The starting design was an 88-residue minibinder set against an NlpC/P60 domain-containing protein from Flavobacteriia.

Target sequence: MKNSIYIFLLTIFLYSCKSAQKPTIITSKNDALKMGAYSFTEKEGLDKPAKPTKKELRAIEKAKHKAHQDSIEKSKIIVVVEEETPQDFTPTFEVSNYIKEQILNVAAENLGSPYRGGGRTPAGFDCSGFVNYTMSQFDIELPRSSAEMSRIGKRILKSEAQSGDLIFFNTSGGGVSHVGIVTENKEGVIKFIHSSTSSGVIYSSTAESYYARTFVGVNRILE

Starting binder sequence: MDEAIELYERKIEYYKGKSRLMYILFKIFRRKAKNATAEERVENGEFVLEQLKKSKDDSPEGKELLADMERLAPEFKKEFEEEQKKKQ

Folding the sequences together gives this model.
């Protein structure tokens, strides 16, 4: 009897139904981040610093404000009961970790594929083509260029980078020009898989002076 | 084989628009089903079952998906055990 799971990712219909621009693939948590950029935005949105005047921030504050500073946990109307459910979105965490492992497995299947400008397949990848190909196997649609990828998702502190995050570099001097997928982070030294111009798909590290010097940031696009 | 693939396809359709992570998860498992060994089917089925139990989806469809997996996962285990006996 065969296996039950047969996947081919081509994901055709999932993301195409979203509205245009670049897909924002961050799921649950990102909501909190942009704060409503808009959407919930309004509650309205804010991401604004200390919102002074008051108005819109009401959404945030006053009314239900009795907890701020601070407060932090606390202080927000997020998923209310959160604080005593000690870090427990366990189900989504285990699923998220499993998905990240599968993403990295697919990425590693293409180790050694050559670099090719404009390339988007195992016959040859450029940097963002490799990332795009890998993520598309999981219905995660990303913009084609590394510069555009660097504008989606949530920016993550380098020390908090995790496997599956996207890592970006400025190798041209004119802004983000290179991207890879984080495979591990040990004490701030990030290892990543990417299609390098000189070697094709390989692992590299921010311990290498070239990547330390050109590092721009890390973005989290899943979860 | 086809039974498990159909089950995963139903879960894919169910989670579409409801849970992005579960949707992606089931697409991964559908992909793996074509070539999984009996042992891998057991491991994958147990993981899925555990996550469905943790999701706490009380809707009729969520309960049906859980029940389907509760029925199918033990069958994977029986197949693995039968395969091991043939190696004896």
């Amino acid at each position: 009897m065969k296996n039950s799971i047969y996947i081919f990712l081509l994901t055709i219909f999932l993301y195409s139904c979203k509205s245009a621009q670049k897909p924002t693939i961050i799921t649950s948590k990102n909501d909190a981040l942009k704060m409503g950029a808009y959407s919930f935005t309004e509650k309205e949105g804010l991401d604004k610093p200390a919102k002074p005047t008051k108005k819109e921030l009401r959404a945030i504050e006053k009314a239900k404000h009795k907890a701020h500073q601070d407060s932090i946990e606390k202080s927000k109307i997020i998923v209310v009961v959160e604080e005593e459910t000690p870090q427990d979105f366990t189900p989504t965490f285990e699923v998220s970790n499993y998905i990240k492992e599968q993403i990295l497995n697919v990425a590693a299947e293409n180790l050694g594929s050559p670099y090719r400008g404009g390339g988007r397949t195992p016959a040859g990848f450029d940097c963002s083509g490799f990332v795009n190909y890998t993520m598309s196997q999981f219905d995660i649609e990303l913009p084609r260029s590394s510069a555009e990828m660097s504008r989606i998702g949530k920016r993550i502190l380098k020390s908090e980078a995790q496997s599956g995050d996207l890592i970006f570099f400025n190798t041209s001097g004119g802004g983000v020009s290179h991207v890879g997928i984080v495979t591990e982070n040990k004490e701030g030294v990030i290892k990543f898989i990417h299609s390098s111009t000189s070697s094709g798909v390989i692992y590299s590290s921010t311990a290498e002076s070239y990547y330390a010097r050109t590092f721009v940031g890390v973005n989290r696009i899943l979860e | 084989m086809d039974e498990a693939i159909e089950l995963y396809e139903r879960k894919i359709e169910y989670y579409k628009g409801k849970s992005r992570l579960m949707y992606i998860l089931f697409k991964i498992f559908r992909r793996k089903a074509k070539n999984a060994t009996a042992e891998e089917r057991v491991e994958n089925g147990e993981f899925v079952l555990e996550q469905l139990k943790k999701s706490k989806d009380d809707s009729p469809e969520g309960k049906e998906l859980l029940a389907d997996m509760e029925r199918l996962a033990p069958e994977f285990k029986k197949e693995f055990e039968e395969e091991q006996k043939k190696k004896q």

All structures and outcomes here were computed rather than measured, so every statement about binding is a prediction.

The binder sat mainly on its second helix, where Leu21, Met22, Ile24, Leu25, Ile28 and Phe29 covered a largely hydrophobic patch that included target Val95, Tyr98, Ile99 and Phe138. Around it, binder Tyr23 and Lys27 made polar contacts with target Asp139, and binder Lys32 hydrogen-bonded to target Gln102. From the binder's third helix, Phe47, Glu50, Gln51 and Lys54 gathered around target Glu94.

## Candidate 1: I28L

With I28L, the modelled interface deteriorated sharply. Binder Ile28 had nestled against target Ile99, Gln102 and Phe138, whereas the leucine variant could not be placed reliably. The two side chains are equal in size but branch at different carbons, which suggests that shape mattered here as well as hydrophobicity. The starting sequence remained the working design.

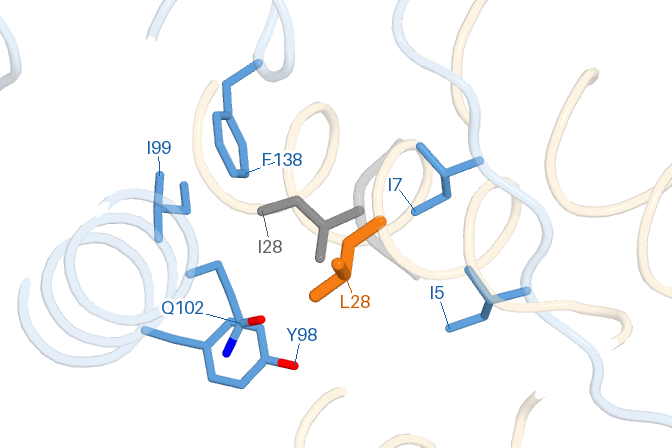
I28L is shown with the old side chain in gray, the new one in orange and target residues, including Tyr98, Ile99, Gln102 and Phe138, in blue. The close-ups each come from a single predicted structure, whose polar contacts are dashed; the text follows the consensus of the predictions, so the two can differ.

## Candidate 2: R31W

R31W, in the second helix, also caused a large deterioration in the modelled interface. Binder Arg31 had rested on target Phe138, and no dependable pose emerged with tryptophan. Aromatic rings often pair well, but a rigid indole may not have fitted where a flexible arginine did.

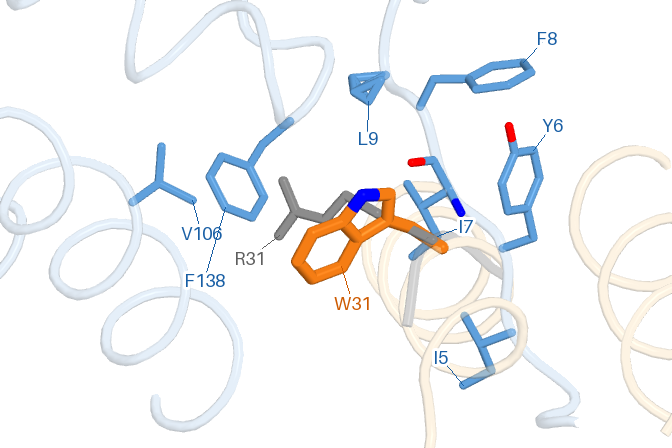
R31W appears with target Ile5, Ile7, Val106 and Phe138.

## Candidate 3: R20E/R31L/E50A

The modelled interface deteriorated greatly under R20E/R31L/E50A. Binder Arg20 had touched target Ile25, binder Arg31 had met target Phe138, and binder Glu50 had sat near the like-charged target Glu94. Alanine should remove that repulsion, yet the candidate found no convincing placement. Any benefit may have been outweighed by losing two positive charges beside an acidic site.

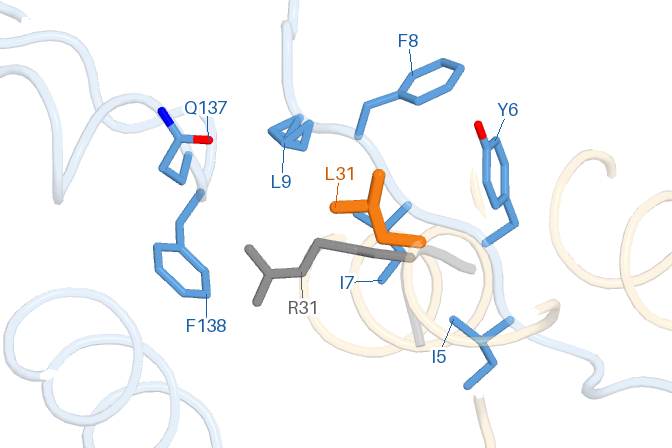
R31L is drawn near target Ile7, Gln137 and Phe138.

## Candidate 4: Y8K/L25Y/K54Y

Combining Y8K/L25Y/K54Y made the modelled interface deteriorate severely, and the pose became uncertain. Binder Tyr8, in the first helix, had made no lasting target contact, but Leu25 had lain against target Val95 and Tyr98, and binder Lys54 had formed a salt bridge with target Glu94. Losing that bridge or bringing a hydroxyl into the hydrophobic patch could each have been costly.

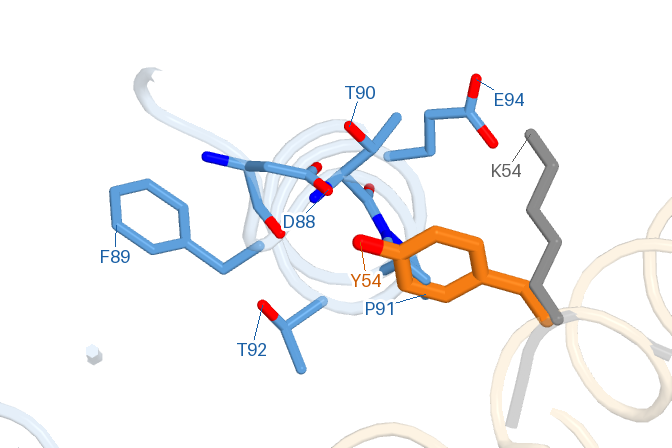
K54Y is shown beside target Phe89, Pro91, Thr92 and Glu94.

## Candidate 5: R41L

The single mutation R41L brought a steep deterioration of the modelled interface. Binder Arg41, in the third helix, had no steady partner on the target, so the contacts did not explain why the variant lacked a trustworthy pose. The arginine may have supported the binder's own fold.

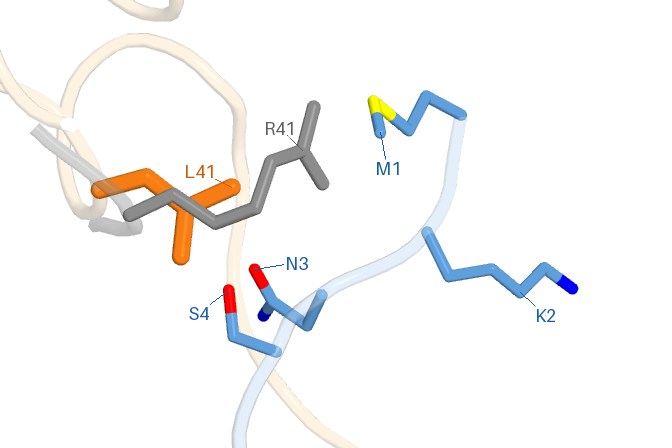
R41L is pictured with target Met1, Lys2, Asn3 and Ser4.

## Candidate 6: R31L/R41L/N44L

After R31L/R41L/N44L, the modelled interface again deteriorated heavily. Binder Arg31 had leaned on target Phe138, while binder Asn44 had only grazed target Tyr98. No reliable arrangement remained with the three leucines. Since R41L had been damaging alone, this result said little about the other two mutations.

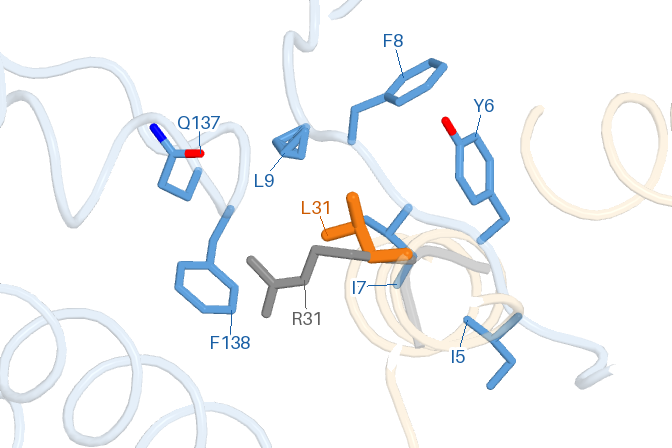
R31L is displayed among target Ile5, Leu9, Gln137 and Phe138.

## Candidate 7: L21F/K27E

L21F/K27E led to a major deterioration in the modelled interface, with no settled pose. Binder Leu21 had fitted against target Ile99 and Leu222, and binder Lys27 had paired with target Asp139. Glutamate would turn that attraction into repulsion, a plausible cause, although the bulkier phenylalanine could also have contributed.

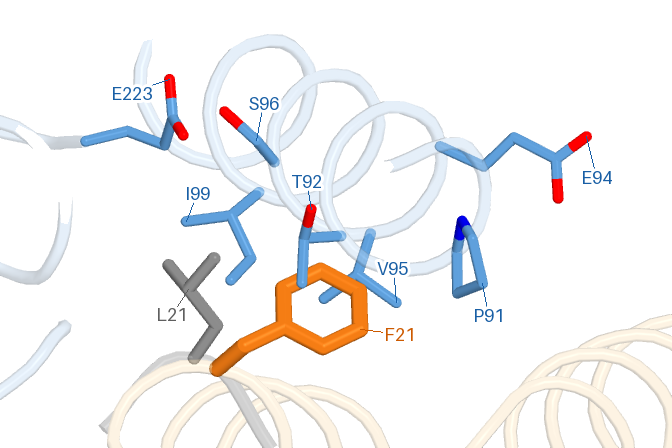
L21F is shown with target Pro91, Val95, Ile99 and Glu223.

## Candidate 8: F29M/R30L

The modelled interface improved with F29M/R30L, and this candidate became the working design. In the binder's second helix, Met29 kept the contact that phenylalanine had made with target Tyr98, while position 30 had no steady target contact before or after. The pose shifted so that binder Ile28 also reached Tyr98, and binder Lys27 stopped packing against target Asp139 but kept its salt bridge. Flexible methionine may have let the helix settle, or leucine may have stabilized it; the two effects were not separated.

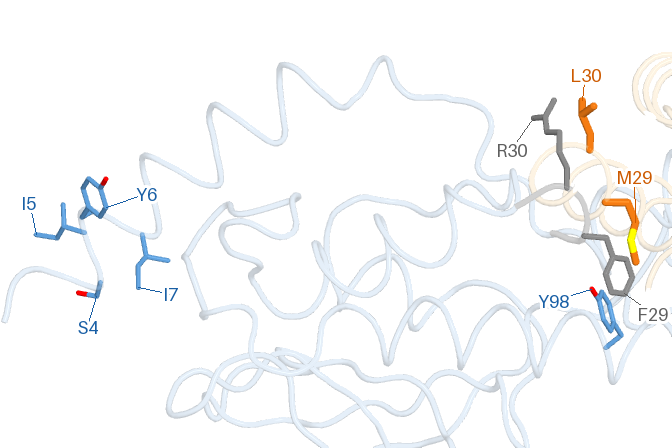
F29M/R30L is drawn with target Ile5, Tyr6, Ile7 and Tyr98.

## Candidate 9: R20Y/L21M/Y23M

R20Y/L21M/Y23M left the modelled interface essentially unchanged and was not carried forward. In a shifted pose, binder position 20 traded a glancing contact with target Ile140 for packing against target Tyr6. Binder Met21 retained target Ile99 but exchanged Leu222 and Glu223 for Pro91 and Ser96. Binder Met23 lost the tyrosine's hydrogen bond and packing with target Asp139, while binder Lys27 packed there again. Gains and losses appear to have balanced.

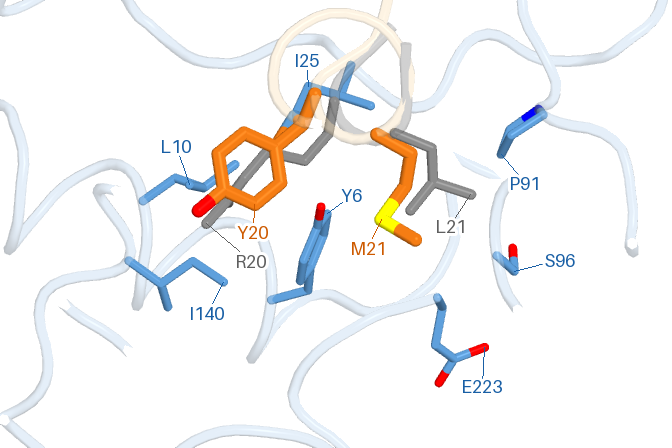
R20Y/L21M appears with target Tyr6, Pro91, Ser96, Ile140 and Glu223.

## Candidate 10: S19A

S19A alone made the modelled interface deteriorate drastically. Binder Ser19, in the loop before the second helix, had no persistent target contact, so lost contacts could not account for the uncertain pose. Serine often caps the start of a helix through its hydroxyl, and alanine may have removed such support.

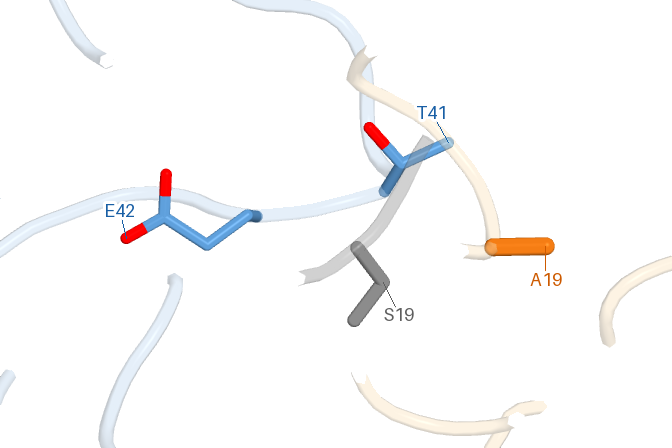
S19A is shown near target Thr41 and Glu42.

## Candidate 11: S19Q/L21K/K27R

A large deterioration of the modelled interface followed S19Q/L21K/K27R, and the binder could not be positioned with confidence. Binder Leu21 had packed against target Ile99, Leu222 and Glu223, a partly hydrophobic setting that may suit lysine poorly. K27R preserved the charge that had paired with target Asp139. Given the S19A result, replacing the serine might have been enough by itself.

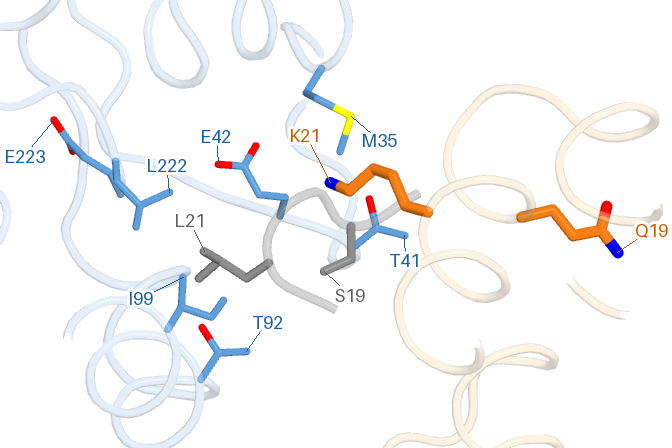
S19Q/L21K is pictured with target Thr41, Glu42, Ile99, Leu222 and Glu223.

## Candidate 12: K18N/F47Y/K54Y

With K18N/F47Y/K54Y, the modelled interface deteriorated badly and no clear pose survived. Binder Lys18, in the loop, had lacked a steady contact, whereas Phe47 had lain against target Glu94 and Tyr98. F47Y added a hydroxyl to that packed ring, and K54Y removed the charge that had bridged to Glu94. Either could have unsettled the third helix's footing.

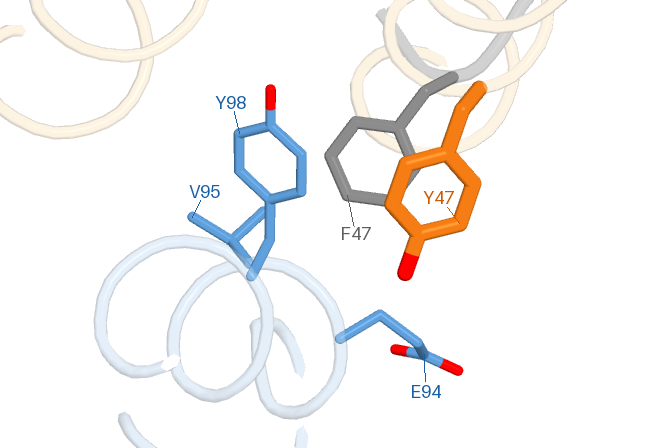
F47Y is drawn beside target Glu94, Val95 and Tyr98.

## Candidate 13: S19G/K32M/K54R

The modelled interface deteriorated strongly with S19G/K32M/K54R, leaving the binder's placement in doubt. Binder Lys32 had hydrogen-bonded to target Tyr98 and Gln102, a role methionine cannot fill. Binder Arg54 could in principle still pair with target Glu94, but glycine removed the Ser19 hydroxyl and may have loosened the loop. No single mutation could be blamed.

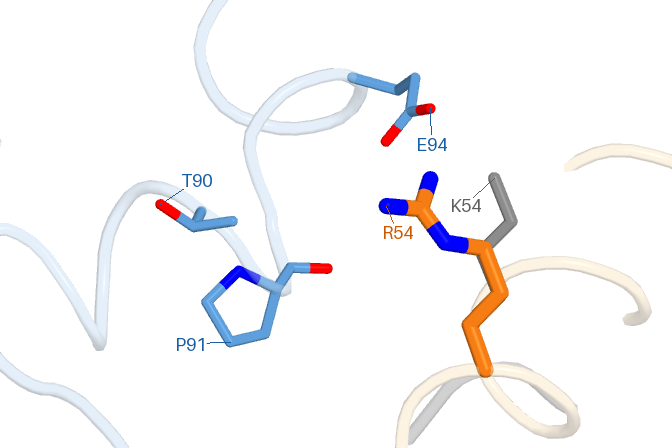
K54R is shown with target Thr90, Pro91 and Glu94.

## Candidate 14: D58N

D58N improved the modelled interface and joined the working design. Binder Asp58, in a loop after the third helix, had made no steady contact, while Asn58 hydrogen-bonded through its backbone to target Gln87. As the pose moved, binder Arg20 gained a hydrogen bond to the backbone of target Ile221, and binder Leu21 left target Leu222. Removing a negative charge may have eased the approach to the acidic target loop that carries Glu82, Glu83 and Glu84.

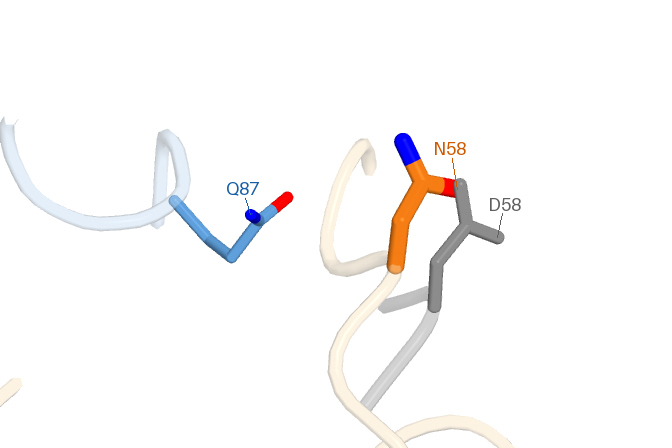
D58N appears beside target Gln87.

## Candidate 15: I12A/L25F/S55M

Under I12A/L25F/S55M the modelled interface improved, and all three mutations entered the working design. Binder Ser55, in the third helix, had lacked a target partner, but the longer, hydrophobic methionine reached target Phe89, Thr90 and Pro91. Binder Phe25 kept leucine's contacts with target Val95 and Tyr98, and position 12 in the first helix remained without a steady contact.

The pose also shifted. Binder Gly17 formed a backbone-to-backbone hydrogen bond with target Thr85, binder Lys18 met target Gln87, and the backbone of binder Arg20 hydrogen-bonded to target Glu84. In exchange, target Phe89 lost its packing with binder Tyr14 and Lys18 and its backbone hydrogen bond with binder Ser19. Met55 offered the most visible explanation, but no mutation was tested alone.

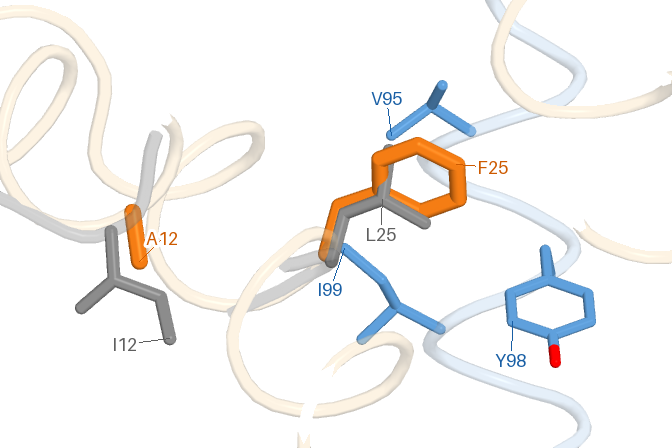
I12A/L25F is displayed with target Val95, Tyr98 and Ile99.

## Candidate 16: L21F/M22I/M29I

L21F/M22I/M29I made the modelled interface deteriorate sharply and was set aside. Binder Phe21 added target Leu222 to the existing contacts, binder Ile22 kept target Pro91 but lost Val95, and binder Ile29 stayed on target Tyr98. The pose moved, and binder Gly17, Lys18 and Arg20 lost their links to target Thr85, Gln87 and Glu84. Bulkier or more branched side chains may have displaced the helix enough to break these loop contacts.

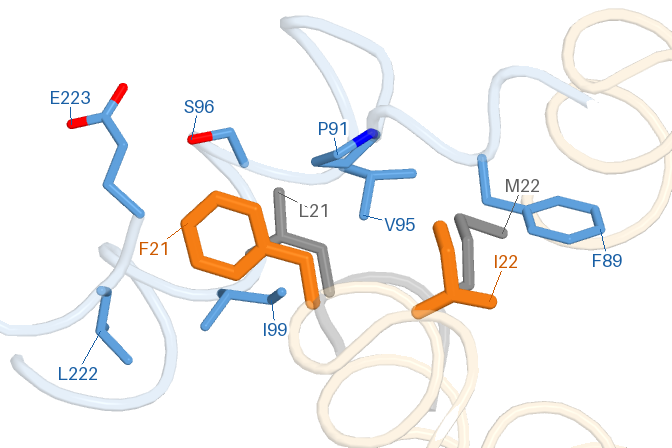
L21F/M22I is shown among target Pro91, Val95, Ile99, Leu222 and Glu223.

## The resulting design

Candidate 15 was the best design overall, carrying I12A/L25F/F29M/R30L/S55M/D58N. Its modelled interface was greatly improved over the start and was predicted with confidence.

Final binder sequence: MDEAIELYERKAEYYKGKSRLMYIFFKIMLRKAKNATAEERVENGEFVLEQLKKMKDNSPEGKELLADMERLAPEFKKEFEEEQKKKQ

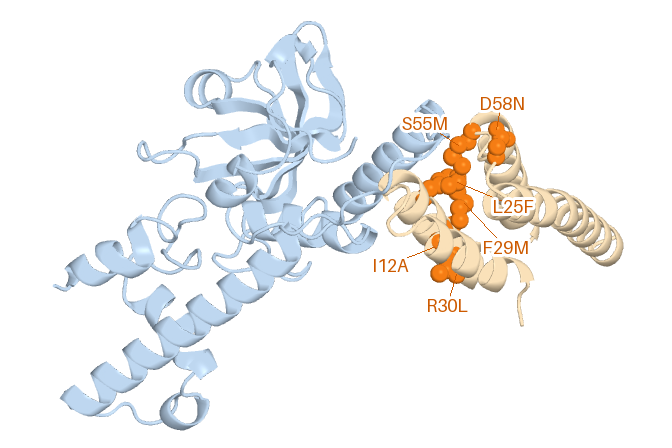
The whole final complex is shown with the target in pale blue, the binder in pale orange and the side chains changed from the start as orange spheres.

## What the predictions favor

The predictions favor a closely fitted hydrophobic helix face over target Val95, Tyr98, Ile99 and Phe138. Binder Leu21, Met22, Ile24, Phe25, Ile28 and Met29 supplied it, supported by Phe47. The evidence for exact shape was clearest at Ile28, where even leucine was disfavored. At binder position 21, methionine was tolerated in one combination, while phenylalanine and lysine appeared only in combinations that fared poorly.

Around this core, the favored designs kept binder Lys27 and the hydrogen-bonding Tyr23 opposite target Asp139, and binder Lys54 opposite target Glu94. The best one also engaged the target loop from Glu84 to Thr92, using backbone hydrogen bonds from binder Gly17 and Arg20 and a long hydrophobic side chain at binder position 55. Neutral asparagine was preferred to aspartate at binder position 58, the only gain traced to a single mutation.

The predictions argue against tryptophan at binder position 31 and, less directly, against removing the positive charges that face the target's acidic residues. They also favor keeping binder Ser19 and Arg41, since single mutations at each were heavily penalized even though neither residue had a steady target contact at the time.